The target is an HTH araC/xylS-type domain-containing protein from Eubacteriales, possibly a single domain of it: MPREKEAYRDNLEALKSFLHGKYKDNRHLMTIKDVCEYLGRSFDYVQKHYNIDKKGISIETFARNLS

The starting binder was an antibody Fv: VH: QVQLPESGPRLVKPSETLSLTCSVSGEKIKDSIADWTWIRQHPGKGLEWIGNIDYMLDPSYSPSLKTRLTISIDTSKNQFYLRLNSATAADTAVYYCARGDTNYYSSSPDNDGIAVWGQGTTVTVSS VL: DIVMTQSPLSLPVTPGEPASISCRSSQSLLDEYGVNLLDWYLQKPGQSPQLLIYLASNRASGVPDRFSGSGSGTYFTLKISRVEAEDVGVYYCMQHSQTPFTFGQGTKVEIK

Co-folded model of the target and the binder:
Amino acid sequence: MPREKEAYRDNLEALKSFLHGKYKDNRHLMTIKDVCEYLGRSFDYVQKHYNIDKKGISIETFARNLS
Amino acid sequence: QVQLPESGPRLVKPSETLSLTCSVSGEKIKDSIADWTWIRQHPGKGLEWIGNIDYMLDPSYSPSLKTRLTISIDTSKNQFYLRLNSATAADTAVYYCARGDTNYYSSSPDNDGIAVWGQGTTVTVSS
Amino acid sequence: DIVMTQSPLSLPVTPGEPASISCRSSQSLLDEYGVNLLDWYLQKPGQSPQLLIYLASNRASGVPDRFSGSGSGTYFTLKISRVEAEDVGVYYCMQHSQTPFTFGQGTKVEIK
């Protein structure tokens, strides 16, 4: 497996675990607040470095951005 | 601790523009995931949501006021504003600015309604 | 617009007694995750409104546990298990399911 696909899988599983821990469901959508909390970064930093609209970002898309 | 003092003229003549400023202290607007909100209360009446401007700088306005209303932000001054053109006596009210967390589709414990309110400022529209 | 209807509009109470306020919406306030987009506020005499309950049933920070919210969809209730003198004022429900956000007419709670 390419290293990029392994990083993607690891990031995706970490994001699933984060959302399940917070919401106790199997949602695949993060709000911008969820992204800030996951990264430990300010809203200003996240807004500048990621393209997240008001409805949020899918964990699949965000995992790709992290890989 | 977040505080939201309102300021602006308390007497406005009919047909002129009602302009209010909300000064935000205790947090920076540019760093906040919030809906910066204006609410008014006519004498002896209940609360009326006027509109807000969210962290994406997208305003939402009450339809009854939309054609006369502008809500805006100045992040360098850490303030947000209400402009209501063509004022009439029907615009006489107490105006509140507020920090809302109400535009997100989430059951997260981070969503907590309109938790911080200014002290309110009375605006009278009269000749 | 979603119309919010409160009952009763006036509620005289004796301290130590329970109180109950209802709020009905003209449309369901449930979002796609089953969350009710309904908050409760108290405006004490001469003060700004303060948040009591958010998302139907969550107490805001610093709100005593004698306040509780319940309900779903189109019908919601705020209960005060034992009214205290400091609880007087006007109580409002507000929906934020769609703009414009709308308040109920208010319920004035006062000591009789």
């Amino acid at each position: 497996m390419p290293r990029e696909k392994e990083a993607y899988r690891d990031n995706l599983e970490a994001l699933k675990s984060f959302l399940h821990g917070k919401y106790k469901d199997n949602r695949h959508l993060m709000t911008i607040k969820d992204v800030c909390e996951y990264l430990g970064r300010s809203f200003d930093y996240v807004q500048k470095h990621y393209n997240i609209d008001k409805k949020g970002i899918s964990i699949e898309t965000f995992a790709r951005n992290l890989s | 601790q977040v505080q939201l003092p309102e300021s602006g003229p308390r007497l406005v003549k009919p047909s002129e523009t009602l302009s209010l400023t909300c000064s935000v202290s205790g947090e920076k607007i540019k760093d906040s995931i919030a809906d910066w909100t204006w609410i008014r209360q006519h004498p002896g009446k209940g609360l009326e949501w006027i509109g807000n401007i969210d962290y994406m700088l997208d305003p939402s306005y009450s339809p009854s006021l939309k054609t006369r209303l502008t809500i805006s932000i100045d992040t360098s001054k850490n303030q947000f504003y209400l402009r209501l053109n063509s004022a009439t006596a029907a615009d006489t009210a107490v105006y509140y600015c507020a920090r809302g967390d109400t535009n997100y589709y989430s059951s997260s414990p981070d969503n907590d309604g309109i938790a911080v309110w200014g002290q309110g400022t009375t605006v009278t529209v009269s000749s | 617009d979603i119309v919010m209807t409160q009952s009763p509009l006036s509620l005289p109470v004796t301290p130590g007694e329970p109180a109950s306020i209802s709020c009905r919406s003209s449309q369901s306030l449930l979002d796609e995750y089953g969350v009710n987009l309904l908050d409760w506020y108290l405006q004490k005499p001469g003060q700004s409104p303060q948040l009591l309950i958010y998302l139907a049933s969550n107490r805001a920070s610093g709100v005593p546990d004698r306040f509780s919210g319940s309900g779903s969809g189109t019908y919601f209730t705020l209960k005060i298990s034992r009214v205290e003198a400091e609880d007087v004022g006007v109580y409002y429900c507000m929906q934020h399911s769609q703009t414009p956000f709308t308040f109920g007419q208010g319920t004035k709670v006062e000591i009789k």

Binder residues carry H: for the heavy chain or L: for the light chain, numbered sequentially along each chain rather than by an antibody scheme. Target residues have no prefix.

The site combined a greasy patch, formed by I32 and F43, with several positive side chains. H:I33 and H:Y55 covered the patch. H:D54 and H:D58 formed salt bridges with K54, H:D101 with K33, and H:D110 with K22. Serines in CDR-H3 reached Y23 and R27, and L:Y33 lay against R27.

All structures and binding effects here were computed, not measured. Each variant was built on the best design so far, called the parent, and compared with it.

H:I33L/H:Y55K was predicted to be strongly unfavorable. In the parent, H:I33 rested on I32, K33 and F43, and H:Y55 on I32 and F43, but the variant could not be placed reliably on the target. Leucine branches at a different point from isoleucine, and lysine brings a charge to an oily surface. Either could have disturbed the patch.

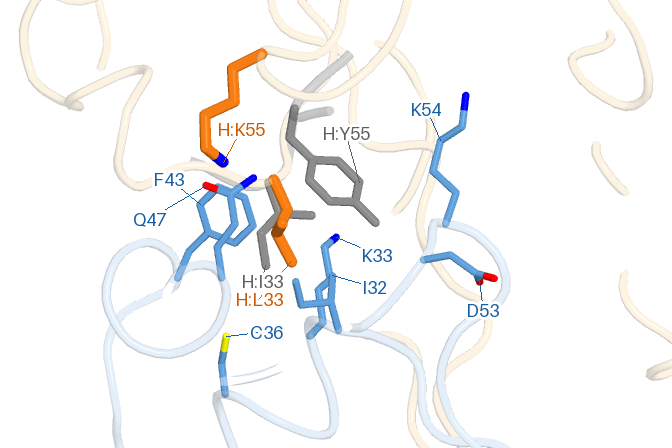
H:I33L/H:Y55K laid onto the parent's pose near I32, K33 and F43, with old side chains in gray, new ones in orange and target residues in blue. Each close-up shows one of several predicted models, with close polar atoms joined by dashes; only those that persist from model to model count as bonds in the text.

Predicted binding strength for H:K30I/H:S106Y was far lower than for the parent. H:K30 had only grazed F43 and D44, while H:S106 had hydrogen-bonded to Y23. No dependable binding mode emerged. Losing a positive charge near D44 may have hurt, as may putting a large ring where a small hydroxyl had fitted.

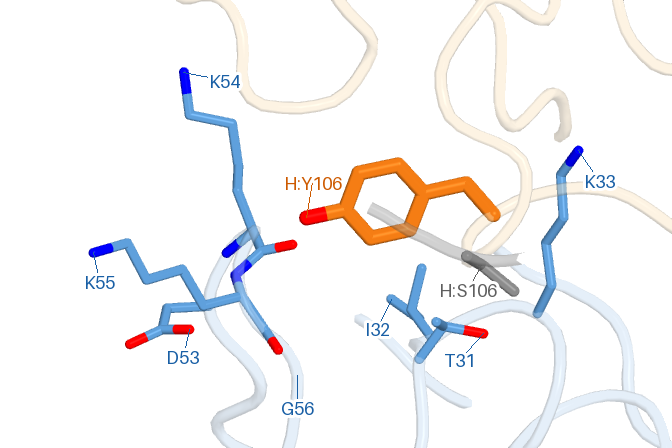
H:S106Y laid onto the parent's pose, with T31, K33 and K54.

For H:Y104P, the model indicated improved binding, and this variant became the parent. Neither the tyrosine nor the proline held a lasting contact with the target, so contacts do not explain the gain. Proline restricts the backbone and may have helped CDR-H3 keep a useful shape. In the new parent, H:S106 only brushed T31, and H:Y105 lay against K55.

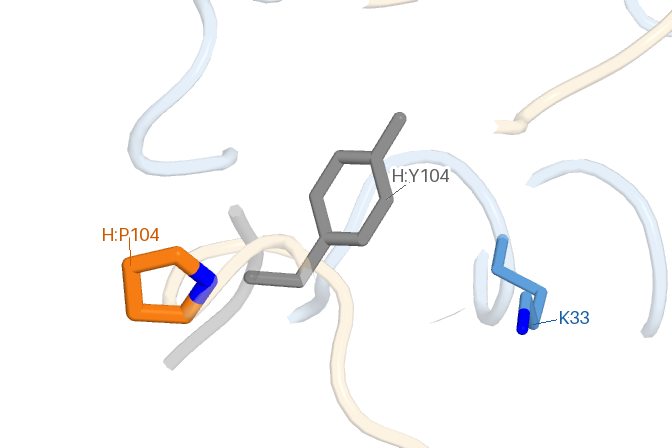
H:Y104P, shown with the target's K33.

The computed effect of H:Y105H/L:Y33I was detrimental. Histidine stayed against K55 and isoleucine against R27, just as the tyrosines had, so no lost contact accounted for the drop. The quality of a contact may have changed: an aromatic ring can stack on arginine's flat, charged head, which isoleucine cannot do.

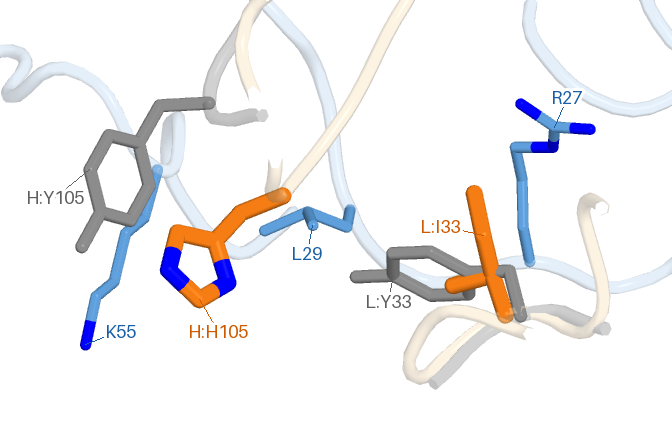
H:Y105H/L:Y33I near K55 and R27, with the parent laid onto the variant's pose.

With H:M56F/H:Y105G installed, the Fv was expected to be a poorer binder. Methionine had touched K54, and phenylalanine extended that to I32 and D53, while H:D58 also settled against K54. However, glycine gave up the contact with K55, and H:I33 slipped off I32. Those losses, or a floppier CDR-H3, may have outweighed the wider reach at H:56.

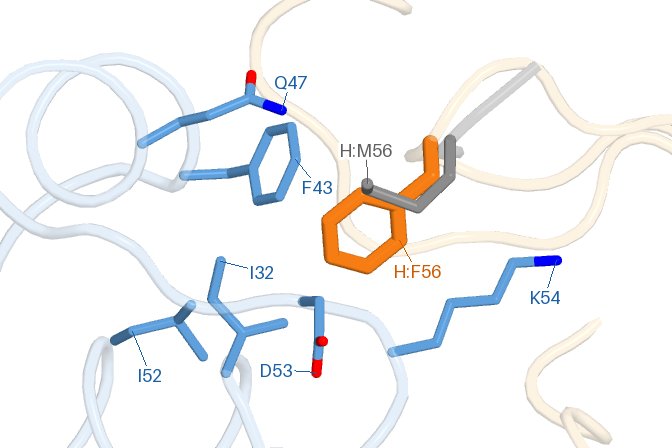
H:M56F among I32, F43, D53 and K54.

H:I33F came out as unfavorable in the prediction. The ring kept isoleucine's contacts with I32, K33 and F43 and added C36. H:M56 also reached F43, and H:D58 leaned on K54. Touching more of the target was evidently not enough, perhaps because a broad, rigid ring fitted this spot less comfortably than a compact side chain.

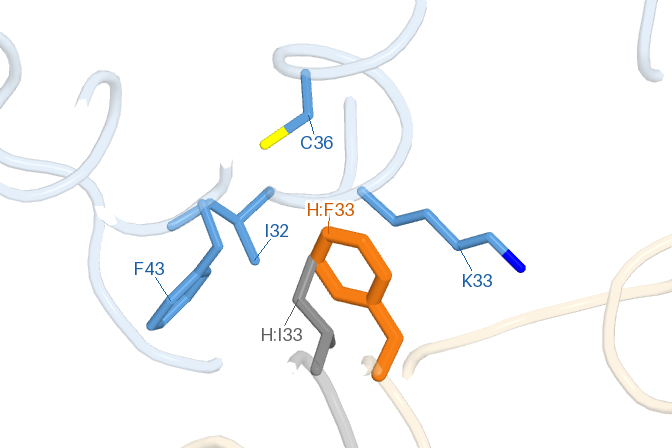
H:I33F beside I32, K33, C36 and F43.

Modelled binding for H:D101T/H:S106A fell far below the parent's, and the position of the Fv became uncertain. H:D101 had formed a salt bridge with K33, which neutral threonine cannot make. Since H:S106 had been only marginally in touch with T31, the missing charge is the likelier cause, though neither swap was tried alone.

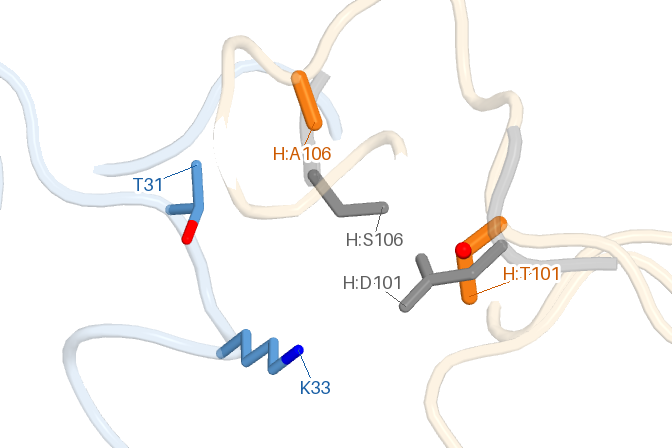
H:D101T/H:S106A with K33 and T31.

The model pointed to severely impaired binding for H:D54T/L:Y33A. These swaps removed an acid paired with K54 and the ring that had covered R27, and no convincing complex was found. Each took a partner away from a positive target residue, so both plausibly contributed.

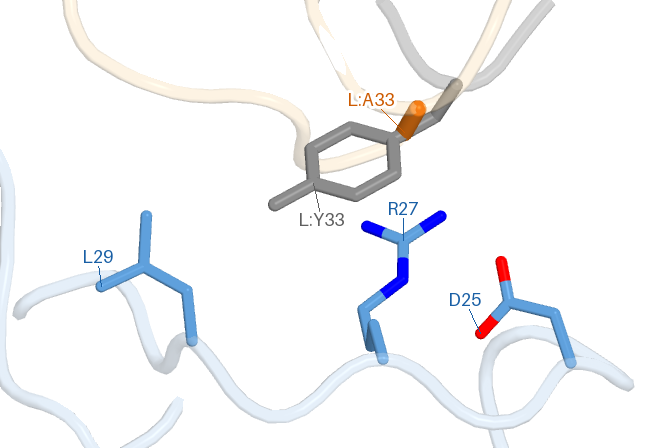
L:Y33A near D25, R27 and L29.

The predicted effect of H:Y105H alone was neutral, and the parent was kept. Histidine lay on K55 as tyrosine had, although H:P109 lost its contact with Y23. A smaller ring apparently served well enough here. That makes L:Y33I the probable source of the earlier drop with H:Y105H/L:Y33I, and suggests that R27 prefers tyrosine to a branched aliphatic neighbor.

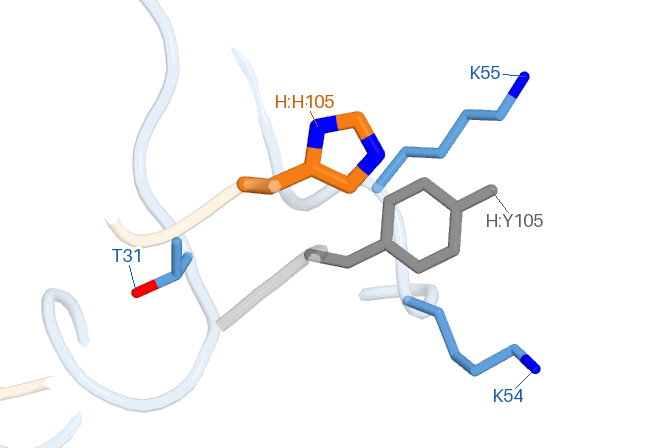
H:Y105H with T31, K54 and K55.

Carrying H:D54E/H:D58L, the Fv was predicted to be a much weaker binder. Both aspartates had been paired with K54, and without them the model did not settle on an arrangement. Glutamate keeps the charge but holds it farther out, while leucine discards it. Simply having an acid nearby did not seem to be sufficient.

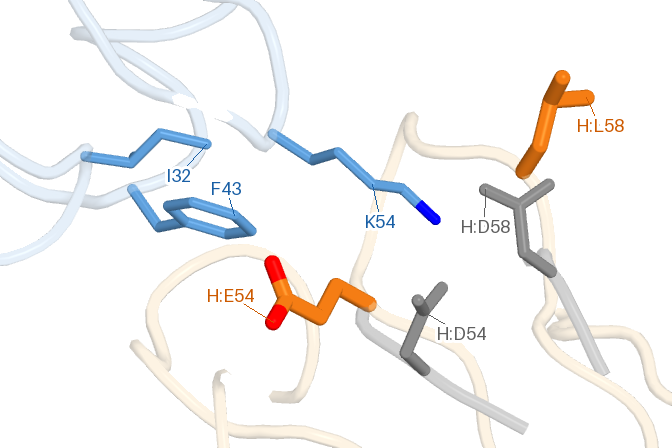
H:D54E/H:D58L near K54, I32 and F43.

H:D54S/H:S108W was scored by the prediction as highly unfavorable, with no trustworthy placement on the target. Serine removed the salt bridge from H:54 to K54. H:S108 had no persistent contact in this parent, but tryptophan may have been too bulky there. Every replacement of H:D54 had now accompanied a steep decline, though always alongside another swap.

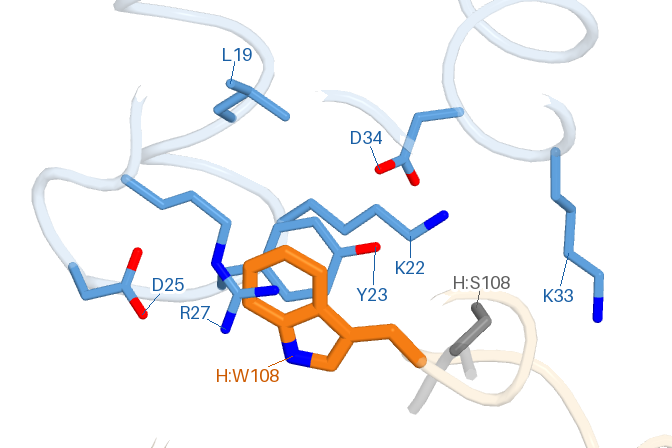
H:S108W laid onto the parent's pose near K22, Y23 and R27.

Expected binding strength for H:D58W/L:Y33D was well under the parent's, by a wide margin. Tryptophan ended the salt bridge from H:58 to K54, and aspartate replaced the ring on R27. An acid might in principle pair with that arginine, but the complex was too uncertain to show it, and any such attraction did not make up for the losses.

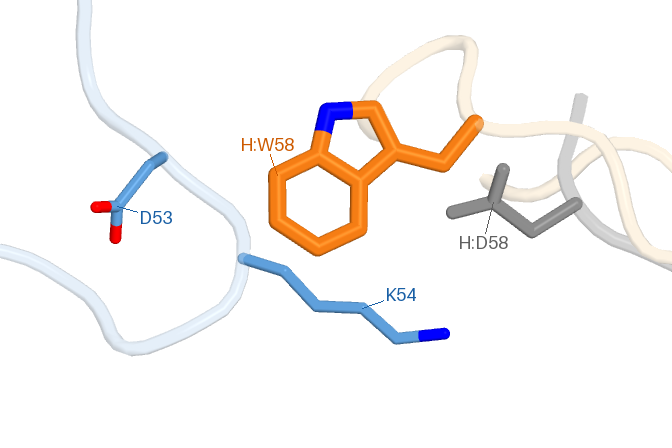
H:D58W beside D53 and K54.

The calculation gave impaired binding for H:I33F/H:N103I. This time phenylalanine touched K33, C36 and F43 but lost I32, and H:M56 again reached F43. The salt bridge to K33 passed from H:D101 to H:D110. Isoleucine at H:103 skimmed K54 just as asparagine had. The result resembled H:I33F alone, with no sign of rescue by the second swap.

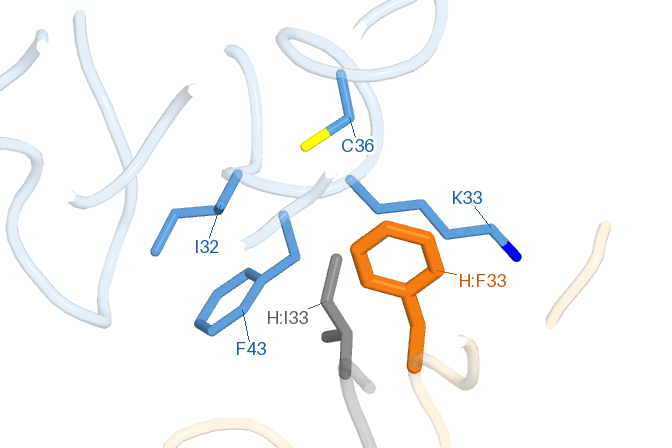
H:I33F with I32, K33, C36 and F43.

The modelled effect of H:Y55F/H:Y105K was detrimental. Phenylalanine preserved the contacts with I32 and F43, whereas lysine at H:105 no longer stayed against K55. Replacing a ring with a positive charge beside a target lysine is the more obvious liability, but a cost from the missing H:Y55 hydroxyl cannot be excluded.

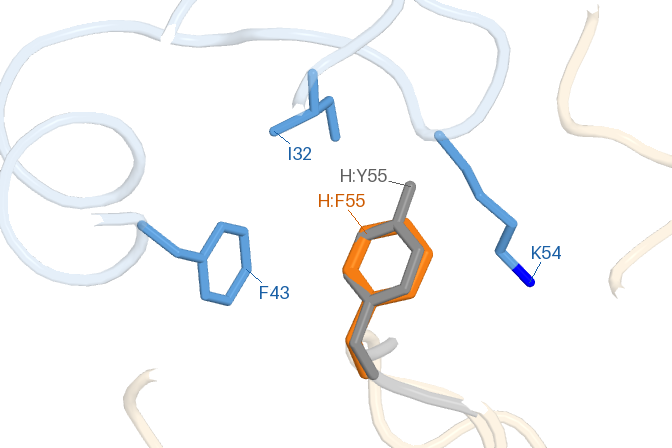
H:Y55F next to I32, F43 and K54.

With H:S32L/H:I33E, the Fv was expected to be a far inferior binder. H:S32 had been at the fringe of F43, and H:I33 had sat squarely on I32, K33 and F43. The variant had no well-defined docking position. Even with K33 close by, burying glutamate against nonpolar side chains was probably costly, and leucine may have added crowding.

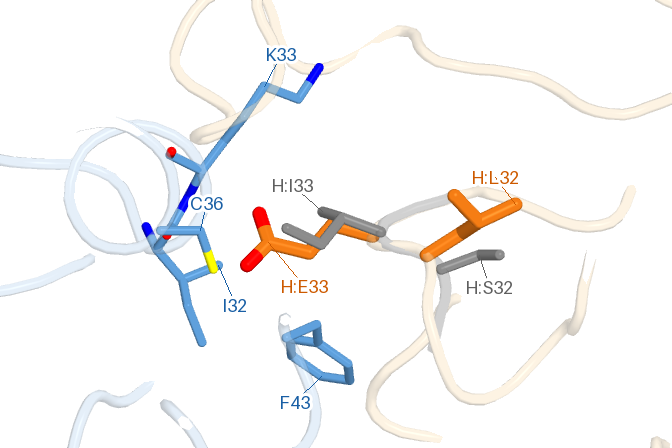
H:S32L/H:I33E laid onto the parent's pose near I32, K33 and F43.

H:I33T was computed to be unfavorable. Threonine held on to F43 but lost I32 and K33. It branches close to the backbone as isoleucine does, yet it is shorter and carries a hydroxyl. That polar group likely suited neither the greasy patch nor the hydrocarbon stem of K33.

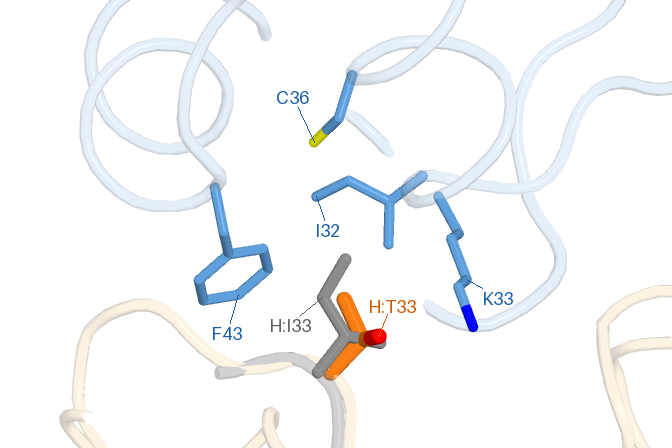
H:I33T facing I32, K33, C36 and F43.

Predicted binding strength for H:Y55P/H:M56Y was higher than for the parent, and both swaps were carried forward. Proline kept F43 but let go of I32. Where methionine had touched K54, tyrosine lay against F43, D53 and K54 and hydrogen-bonded to the backbone of I52. CDR-H1 gained contacts too: H:D31 met S42 and made a backbone-to-backbone hydrogen bond with F43, and H:I33 reached C36.

The smaller residue at H:55 may have made room for a ring at H:56, whose hydroxyl could supply a bond that the earlier phenylalanine could not. The credit belongs to the pair, since neither swap was tested separately.

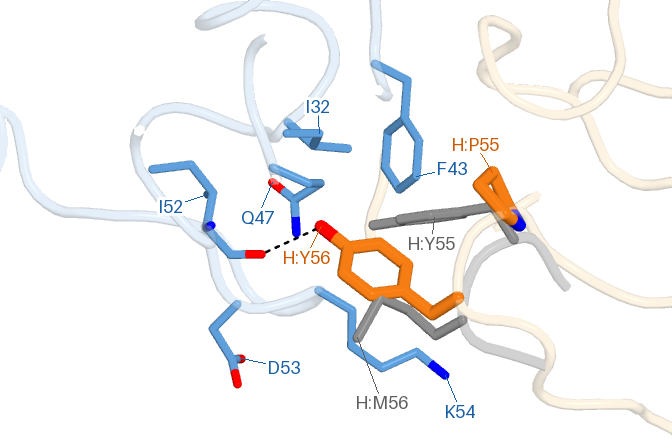
H:Y55P/H:M56Y with F43, I52, D53 and K54.

For H:I33V/H:S108R, the model indicated improved binding, and both swaps were kept. Valine retained K33 and F43 while giving up I32 and C36, and H:K30 came to rest against D44. Serine at H:108 had no regular partner, and arginine landed near the like-charged R27, which does not explain a gain. Valine is about the size of threonine but wholly nonpolar, so it may have allowed a close fit without burying a hydroxyl. Which swap mattered remains open.

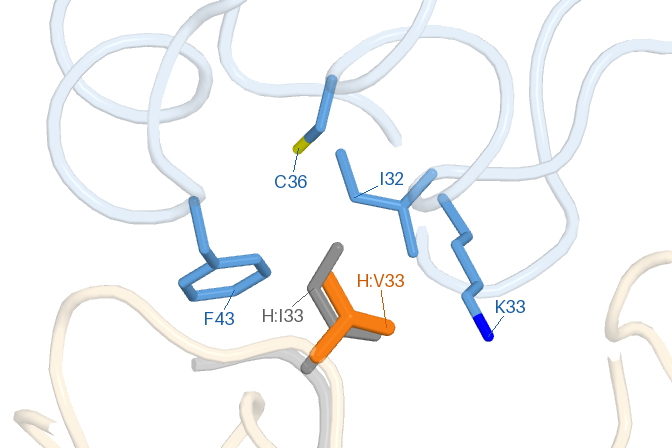
H:I33V with I32, K33, C36 and F43.

The best design overall carried H:I33V/H:Y55P/H:M56Y/H:Y104P/H:S108R. It was predicted to bind far better than the starting Fv, with a confidently modelled interface: VH: QVQLPESGPRLVKPSETLSLTCSVSGEKIKDSVADWTWIRQHPGKGLEWIGNIDPYLDPSYSPSLKTRLTISIDTSKNQFYLRLNSATAADTAVYYCARGDTNPYSSRPDNDGIAVWGQGTTVTVSS VL: DIVMTQSPLSLPVTPGEPASISCRSSQSLLDEYGVNLLDWYLQKPGQSPQLLIYLASNRASGVPDRFSGSGSGTYFTLKISRVEAEDVGVYYCMQHSQTPFTFGQGTKVEIK

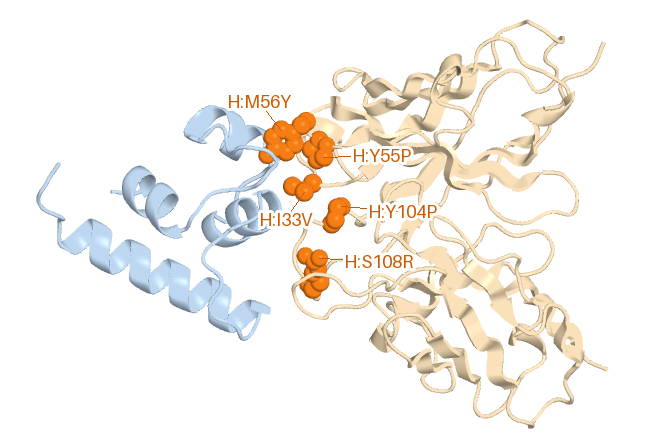
The whole final complex, with the target in pale blue, the binder in pale orange and side chains that differ from the start as orange spheres.

On this target, the predictions favor close, nonpolar cover for F43. That meant a compact branched side chain at H:33, isoleucine or valine, together with proline at H:55 and a tyrosine at H:56 that also bonded to the I52 backbone. At the edge of the patch, H:K30 and H:D31 made backbone hydrogen bonds with D44 and F43, and H:K30 also formed a salt bridge with D44.

They also favor keeping acids opposite the target's lysines: H:D54 and H:D58 for K54, H:D101 for K33, and H:D110 for K22. The evidence for H:D54, H:D58 and H:D101 came from paired swaps, and H:D110 was never changed. Tyrosine at L:33 appeared to suit R27, H:S107 offered Y23 a hydrogen bond, and either tyrosine or histidine served at H:105. Proline was preferred at H:104 despite making no stable contact.

The predictions argue against bulky, polar or charged side chains at H:33, against stripping the acids around K54 and K33, and against removing the ring at L:33. Extra contacts alone were a poor guide to predicted binding, and the fit and chemistry of each one seemed to matter more.